# Designing a minibinder for a NIPSNAP protein

The target is a NIPSNAP protein from Mycobacteriales.

Target sequence: MLGERAAVGPGRPGTVSRWAGTARRDRRGRAYRRWMDDVKVYVIDTVVTKPGRGKDFVDAYLRDYAPGARERGMVLERVVVSPPMWLTGESNTVTATWALDGAAGWWAMTWRGRGDEAVRRWWADAAKFVVERTRSTAAAVADIERLADV

Starting binder: SEEAFQKFLGEILADALEALGKALDADDAELSEVIEGILDDIKVKSKKYGMTADEVGLAQVKIFLKVVEVNKDNPSFVYRVWKTVEKILAV

Here is the predicted structure of the unmutated complex.
Amino acid sequence: MLGERAAVGPGRPGTVSRWAGTARRDRRGRAYRRWMDDVKVYVIDTVVTKPGRGKDFVDAYLRDYAPGARERGMVLERVVVSPPMWLTGESNTVTATWALDGAAGWWAMTWRGRGDEAVRRWWADAAKFVVERTRSTAAAVADIERLADV
Amino acid sequence: SEEAFQKFLGEILADALEALGKALDADDAELSEVIEGILDDIKVKSKKYGMTADEVGLAQVKIFLKVVEVNKDNPSFVYRVWKTVEKILAV
């Protein structure tokens, strides 16, 4: 990933030249790093479940995927289900939003996950519940310019 | 160390820009192979220089920003690179 990214914070569209920070005591790098750590990148998983398997997927996701995701630096902000009920004979669409500490946090998370056989196995095993999944990577509009400045 | 990080970054950046420069006309399958190769090169060199995941993450941010800069006149290629990276790294 990289390109345009979201993070938590005040709004501004991004360019690579937009560095801003408040430095203290020969800490331009330190203040810069702390400021960048407040900017979030979001990972949004959207999963269409097999008919009747919505709750099974969510239960497995929170039990078997989420702990490893947190170890890789992901913070779960929300999991929602559409329609807002468990369907017995139809698919649910589950959307999970995770936050990462800036662009570097996202890249480090994916690095850890790419080398992690347990993550690969989770997604392979989860296929028994899943018709399709997509992942989007996003940033708050306010943070786009700050994400490009590292 | 900072010296090791800069050597690591310099090597993987040069490798990535060379590989992507040769892939400007690649179809999606070829581009995916190129990007997998870049990621594998980063893995090999991260071990060579003893880089932590945080250091690799920072280096990758810097590489992608440079890819955007070098290709500022070809935003469709930048988009294709990003979408390919996102798909490969949907862990």

Every structure here is computed, and every verdict on binding is a prediction rather than a measurement.

## Helices 2 and 3

In binder helix 3, Gly57 grazes the target's Ala104, Trp107 and Ala108, while Val61 packs against Ala103, Ala104, Trp107 and Val150. Gly57 to Pro with Val61 to Ala: gain, loss or wash?

Result: A large predicted loss. The binder docks differently, with Pro57 against the target's Trp111 and Arg112 and Ala61 keeping only Trp107. Proline may distort the helix.

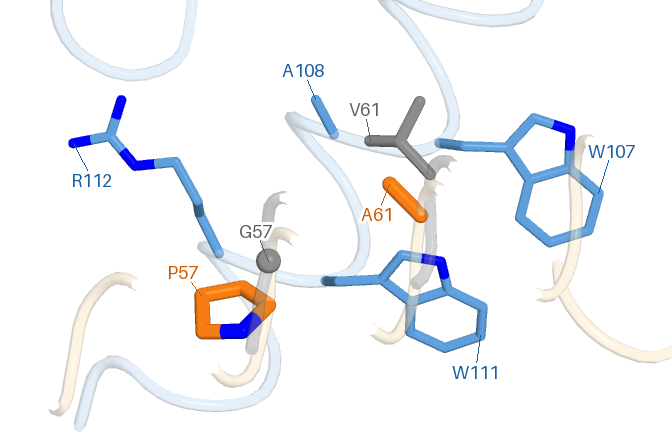
Gly57 to Pro and Val61 to Ala near target Trp107 and Trp111, with the old binder overlaid on the new pose (old side chains gray, new orange, target blue). Here and below, any dashes link polar atoms that lie close in one sampled model; the text counts only contacts that most of the models share.

Binder Leu39, in helix 2, rests on the target's Arg114, and Phe64, in helix 3, brushes Trp107. How should Leu39 to Thr with Phe64 to Trp compare?

Result: Binding is likely impaired. Neither swap finds a new partner, and binder Ser46 leaves the target's Trp111. Threonine's poor fit in helices may contribute.

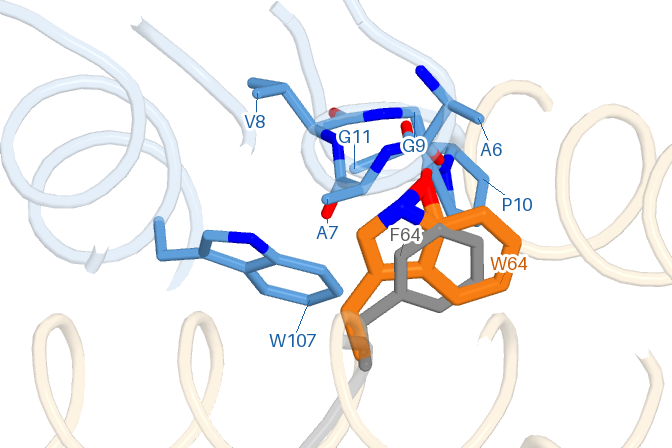
Phe64 to Trp, with target Trp107 and Ala6 through Gly11.

Binder Ile42 and Val56 both contact the target's Trp111; Trp82, in helix 4, lies against Trp106 and Thr137. How would you rate Ile42 to Phe, Val56 to Arg and Trp82 to Tyr?

Result: Very harmful, most likely. No reliable complex emerges. Extra bulk and charge could crowd the target's Trp111, but the swaps cannot be separated.

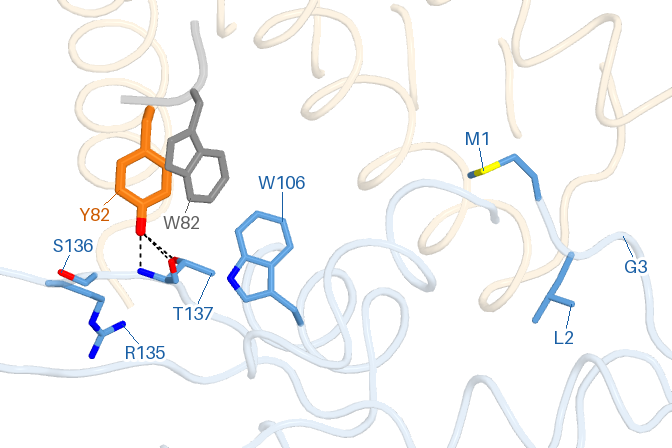
Trp82 to Tyr, with target Trp106 and Thr137.

## Helix 4 and the tail

Binder Glu86, in helix 4, touches the target's Ser136 and hydrogen-bonds to Thr137, including its backbone. Leu39 still meets Arg114. What affinity change is expected from Leu39 to Ala with Glu86 to Ala?

Result: A large predicted decrease, with no dependable pose. Alanine's methyl group can replace neither those hydrogen bonds nor leucine's reach.

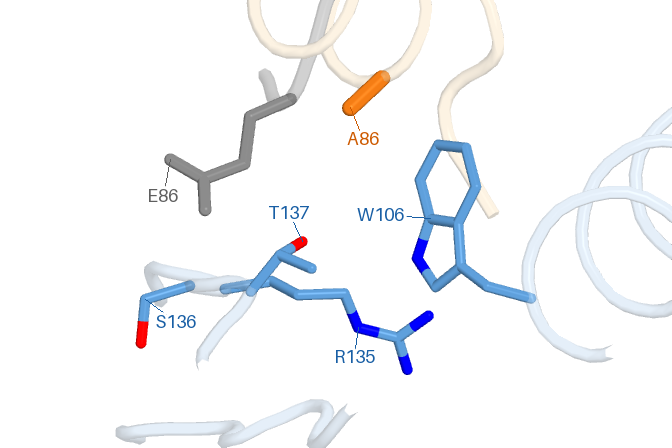
Glu86 to Ala, with target Ser136 and Thr137.

Binder Leu89, in helix 4, nestles among the target's Trp106, Trp107, Thr110 and Arg114, while Phe64 skims Trp107. Would Phe64 to Tyr with Leu89 to Phe bind better or worse?

Result: Worse, by prediction. Tyr64 gains a hydrogen bond to the target's Gly3 backbone, but Phe89 loses Trp106. Binder Ala90 also leaves the target's Arg133 and Arg135, suggesting that the ring displaces the tail.

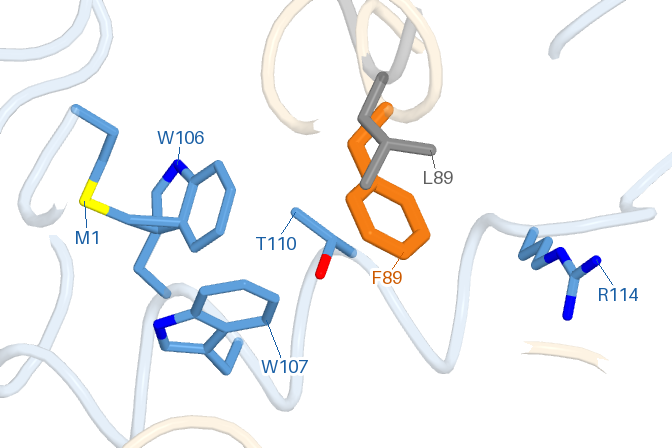
Leu89 to Phe, with target Trp106, Trp107 and Thr110.

Binder Lys43, in helix 2, leans on the target's Trp111. The terminal Val91 contacts Thr110 and Gly113, and its backbone hydrogen-bonds to Tyr65 and Trp123. Should Lys43 to Gln with Val91 to Phe leave binding intact or change it?

Result: A predicted change for the better, and both swaps carry forward. In a shifted pose, Gln43 hydrogen-bonds to the target's Arg114. Phe91 adds packing against Arg114 and Val119, while its backbone trades Trp123 for Arg135. Fuller packing and less positive charge near the target's arginines could both help.

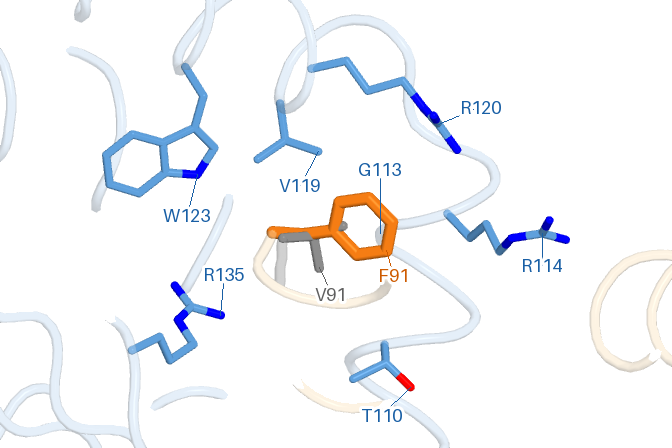
Val91 to Phe, with target Thr110, Arg114 and Val119.

Binder Gln60, in helix 3, lies on the target's Trp107, Glu86 holds Thr137, and Ala90 meets Arg133 and Arg135. Gln60 to Val, Glu86 to Pro and Ala90 to Gln: gain, loss or wash?

Result: A large predicted loss against the best design so far. Val60 keeps its partner, but Pro86 disengages, Gln90 retains only glancing contacts, and Trp82 leaves the target's Trp106 and Thr137. Proline probably disrupts helix 4 while removing glutamate's hydrogen bonds.

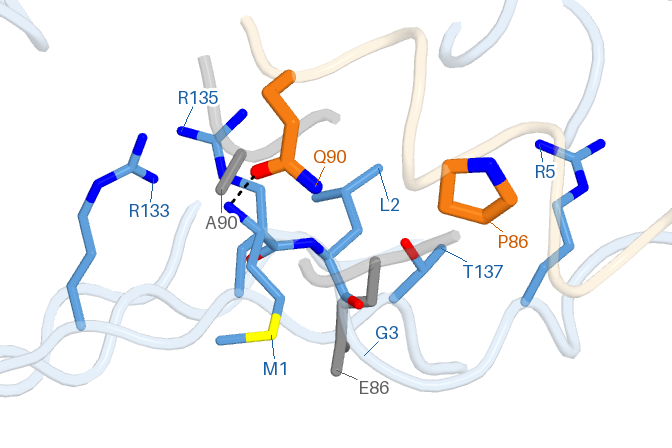
Glu86 to Pro and Ala90 to Gln, with target Arg133, Arg135 and Thr137.

In binder helix 3, Asp54 forms a salt bridge with the target's Arg112, and Lys62 grazes Val150. Ala90's backbone bonds to Arg133. How should Asp54 to Ser, Lys62 to Met and Ala90 to Met compare?

Result: Likely comparable, and the swaps are not kept. The salt bridge goes, but Met62 reaches the target's Trp19, and Met90 lies along Arg133, Thr134 and Arg135. Gains and losses may cancel.

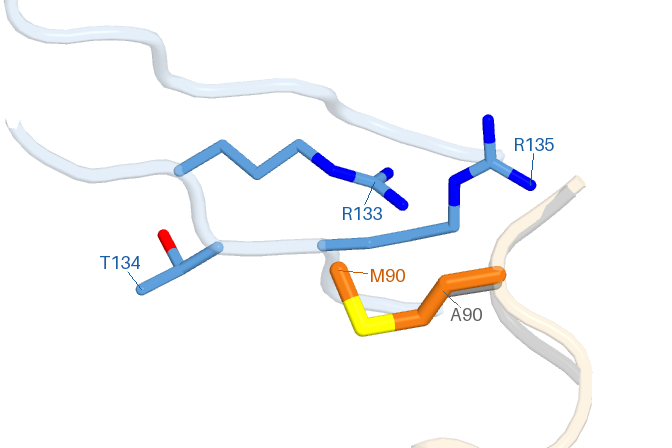
Ala90 to Met, with target Arg133, Thr134 and Arg135.

## Around the target's Thr110 and Arg114

Binder Asp40, in helix 2, pairs with the charge of the target's Arg114, and Leu89 now packs only against Thr110. How would you rate Asp40 to Glu with Leu89 to Trp?

Result: Very harmful, most likely. Glu40 keeps the salt bridge and Trp89 adds the target's Arg114, but the pose moves and binder Ala90 loses Arg135. The bulky indole is the likelier cause.

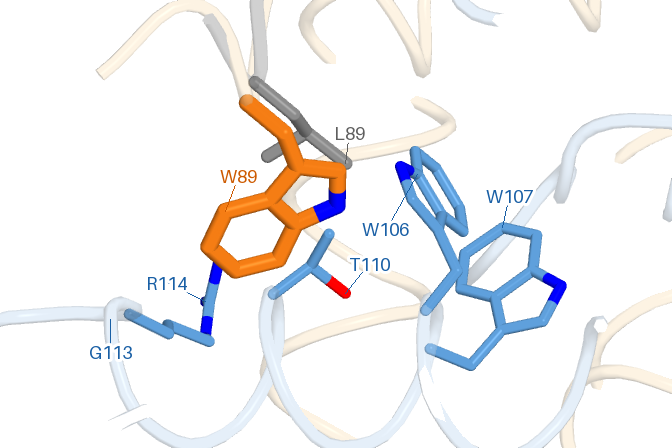
Leu89 to Trp, with target Trp107, Thr110 and Arg114.

Binder Leu65, in helix 3, covers the target's Ala148 and Val150, while Leu89 sits on Thr110. What affinity change is expected from Leu65 to Asp with Leu89 to Trp?

Result: A large predicted decrease. Asp65 leaves its nonpolar partners. Trp89 again reaches the target's Arg114, which binder Phe91 loses, so the two rings may compete for space.

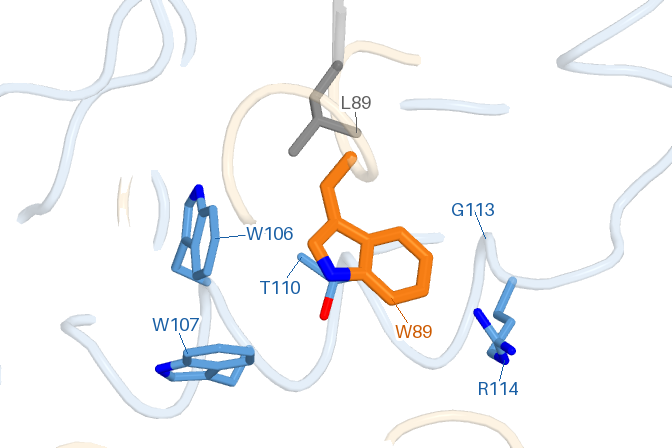
Leu89 to Trp, with target Thr110, Gly113 and Arg114.

Binder Ala53, in helix 3, touches the target's Arg112, Gly57 lies close to Trp107, and Leu89 meets Thr110. Would Ala53 to Met, Gly57 to Arg and Leu89 to Ile bind better or worse?

Result: Far worse, by prediction, with no trustworthy pose. Arginine at 57 may lack room and be repelled by the target's Arg112, though any of the three could be responsible.

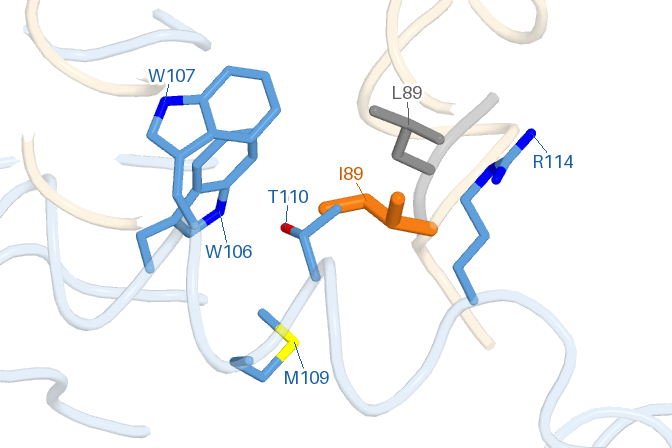
Leu89 to Ile, with target Trp106, Trp107 and Thr110.

Binder Leu13, in helix 1, has no lasting target contact. Glu86 bonds to the target's Thr137, and Phe91 packs among Thr110, Gly113, Arg114 and Val119. Should Leu13 to Tyr, Glu86 to His and Phe91 to Thr leave binding intact or change it?

Result: A large predicted change for the worse, without a credible complex. Removing both the carboxylate and the ring plausibly unfastens this end of the binder.

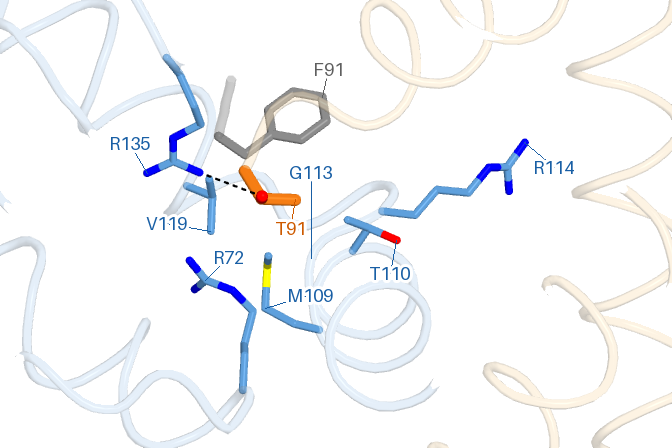
Phe91 to Thr, with target Thr110, Arg114 and Val119.

Binder Glu36, in helix 2, makes another salt bridge to the target's Arg114. Leu65 covers Ala148 and Val150, and Phe91 sits by Val119. Glu36 to Tyr, Leu65 to Met and Phe91 to Trp: gain, loss or wash?

Result: A large predicted loss. The salt bridge disappears, Met65 loses contact, and Trp91 touches only the target's Arg135. Tryptophan may be too large for phenylalanine's niche.

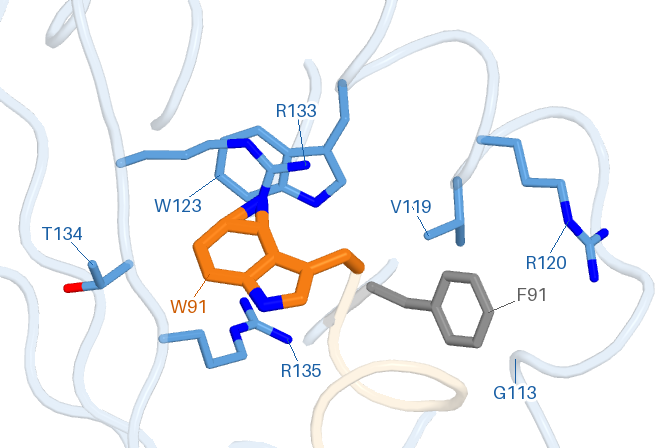
Phe91 to Trp, with target Val119, Trp123 and Arg135.

## Helix 3 and its neighbours

Binder Ala53 contacts the target's Arg112, Phe64 now packs against Trp107, and Leu89 rests on Thr110. How should Ala53 to Val, Phe64 to Gln and Leu89 to Ser compare?

Result: Likely improved, making this mutant the best design so far. Val53 adds the target's Ala108, Gln64 hydrogen-bonds to Trp107, and Ser89 keeps Thr110. Binder Leu39 and Gln60 also reach the target's Trp111. Smaller residues at 64 and 89 may let the helices settle more snugly, though no swap is tested alone.

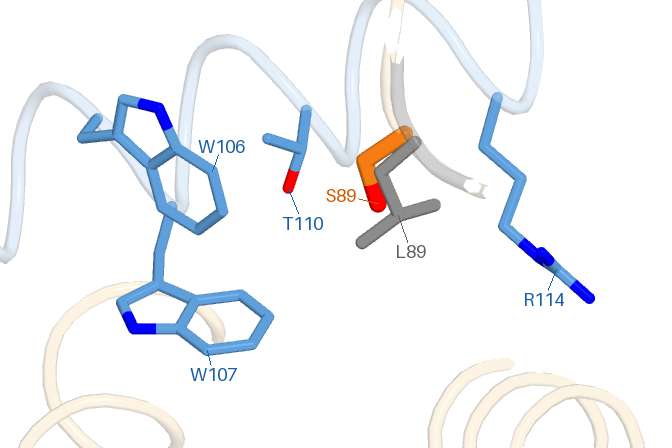
Leu89 to Ser, with target Trp107, Thr110 and Arg114.

Binder Asp40 pairs with the target's Arg114, Gly57 skims Ala104, Trp107 and Ala108, and Trp82 lies on Trp106 and Thr137. How would you rate Asp40 to Trp, Gly57 to Phe and Trp82 to Ile?

Result: Very harmful, most likely. Phe57 packs against glycine's neighbours and the target's Trp111, but Trp40 and Ile82 disengage, and binder Leu39 and Ile42 lose Trp111. The ring may wedge the helices apart.

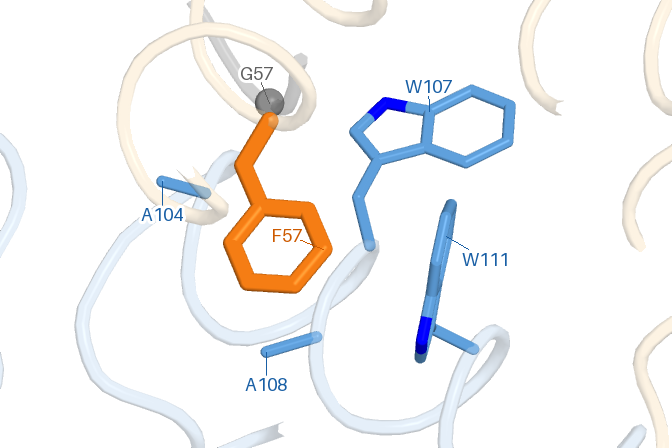
Gly57 to Phe near target Trp107 and Trp111, with the old binder overlaid on the new pose.

Binder Asp27 lies in a loop with no stable target contact. Val61 now touches the target's Tyr32, Ala103 and Ala104, and Leu65 covers Ala148 and Val150. What affinity change is expected from Asp27 to Thr, Val61 to Ala and Leu65 to Lys?

Result: A predicted increase, and all three carry forward. Thr27 stays off the interface, Ala61 keeps both target alanines, and Lys65 keeps Val150. Binder Leu58 gains the target's Ala104, and Lys62 gains Val150. Alanine may allow a closer approach, and lysine may suit the target's acidic chain end. This result also points to proline as the likelier problem in the first mutant.

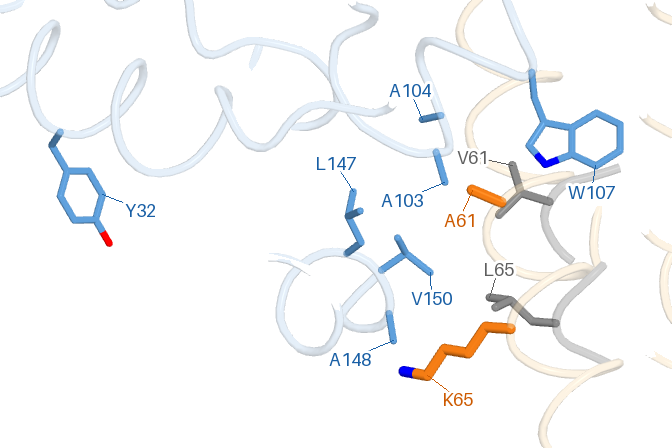
Val61 to Ala and Leu65 to Lys, with target Ala103, Ala104 and Val150.

## What the target wants

That mutant is the best overall, predicted to bind far better than the start. It carries Thr27, Gln43, Val53, Ala61, Gln64, Lys65, Ser89 and Phe91.

Final binder: SEEAFQKFLGEILADALEALGKALDATDAELSEVIEGILDDIQVKSKKYGMTVDEVGLAQAKIQKKVVEVNKDNPSFVYRVWKTVEKISAF

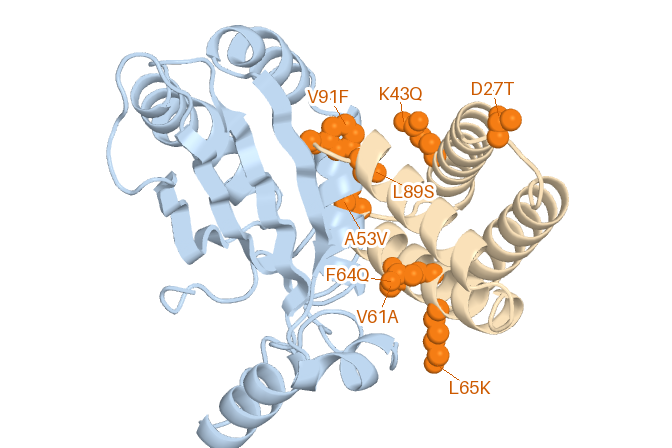
The final complex, with the target pale blue, the binder pale orange and changed side chains as orange spheres.

Because the swaps come in groups, single-position preferences remain inferences. The predictions favor surrounding the target's Trp111 with binder Leu39, Ile42, Gln43, Val56 and Gln60, and offering its Trp107 a hydrogen bond from Gln64. Acidic binder residues at 36 and 40 suit the target's Arg114, while Asp54's bridge to Arg112 appears replaceable.

At the binder's far end, they favor Trp82 against the target's Trp106, Glu86 bonded to Thr137, and Phe91 beside Val119. Elsewhere, compact side chains fare best: valine at 53, glycine at 57, alanine at 61 and serine at 89. The predictions argue against helical prolines, any enlargement of 57, aromatic rings at 89, and trading away Trp82, Glu86 or Phe91.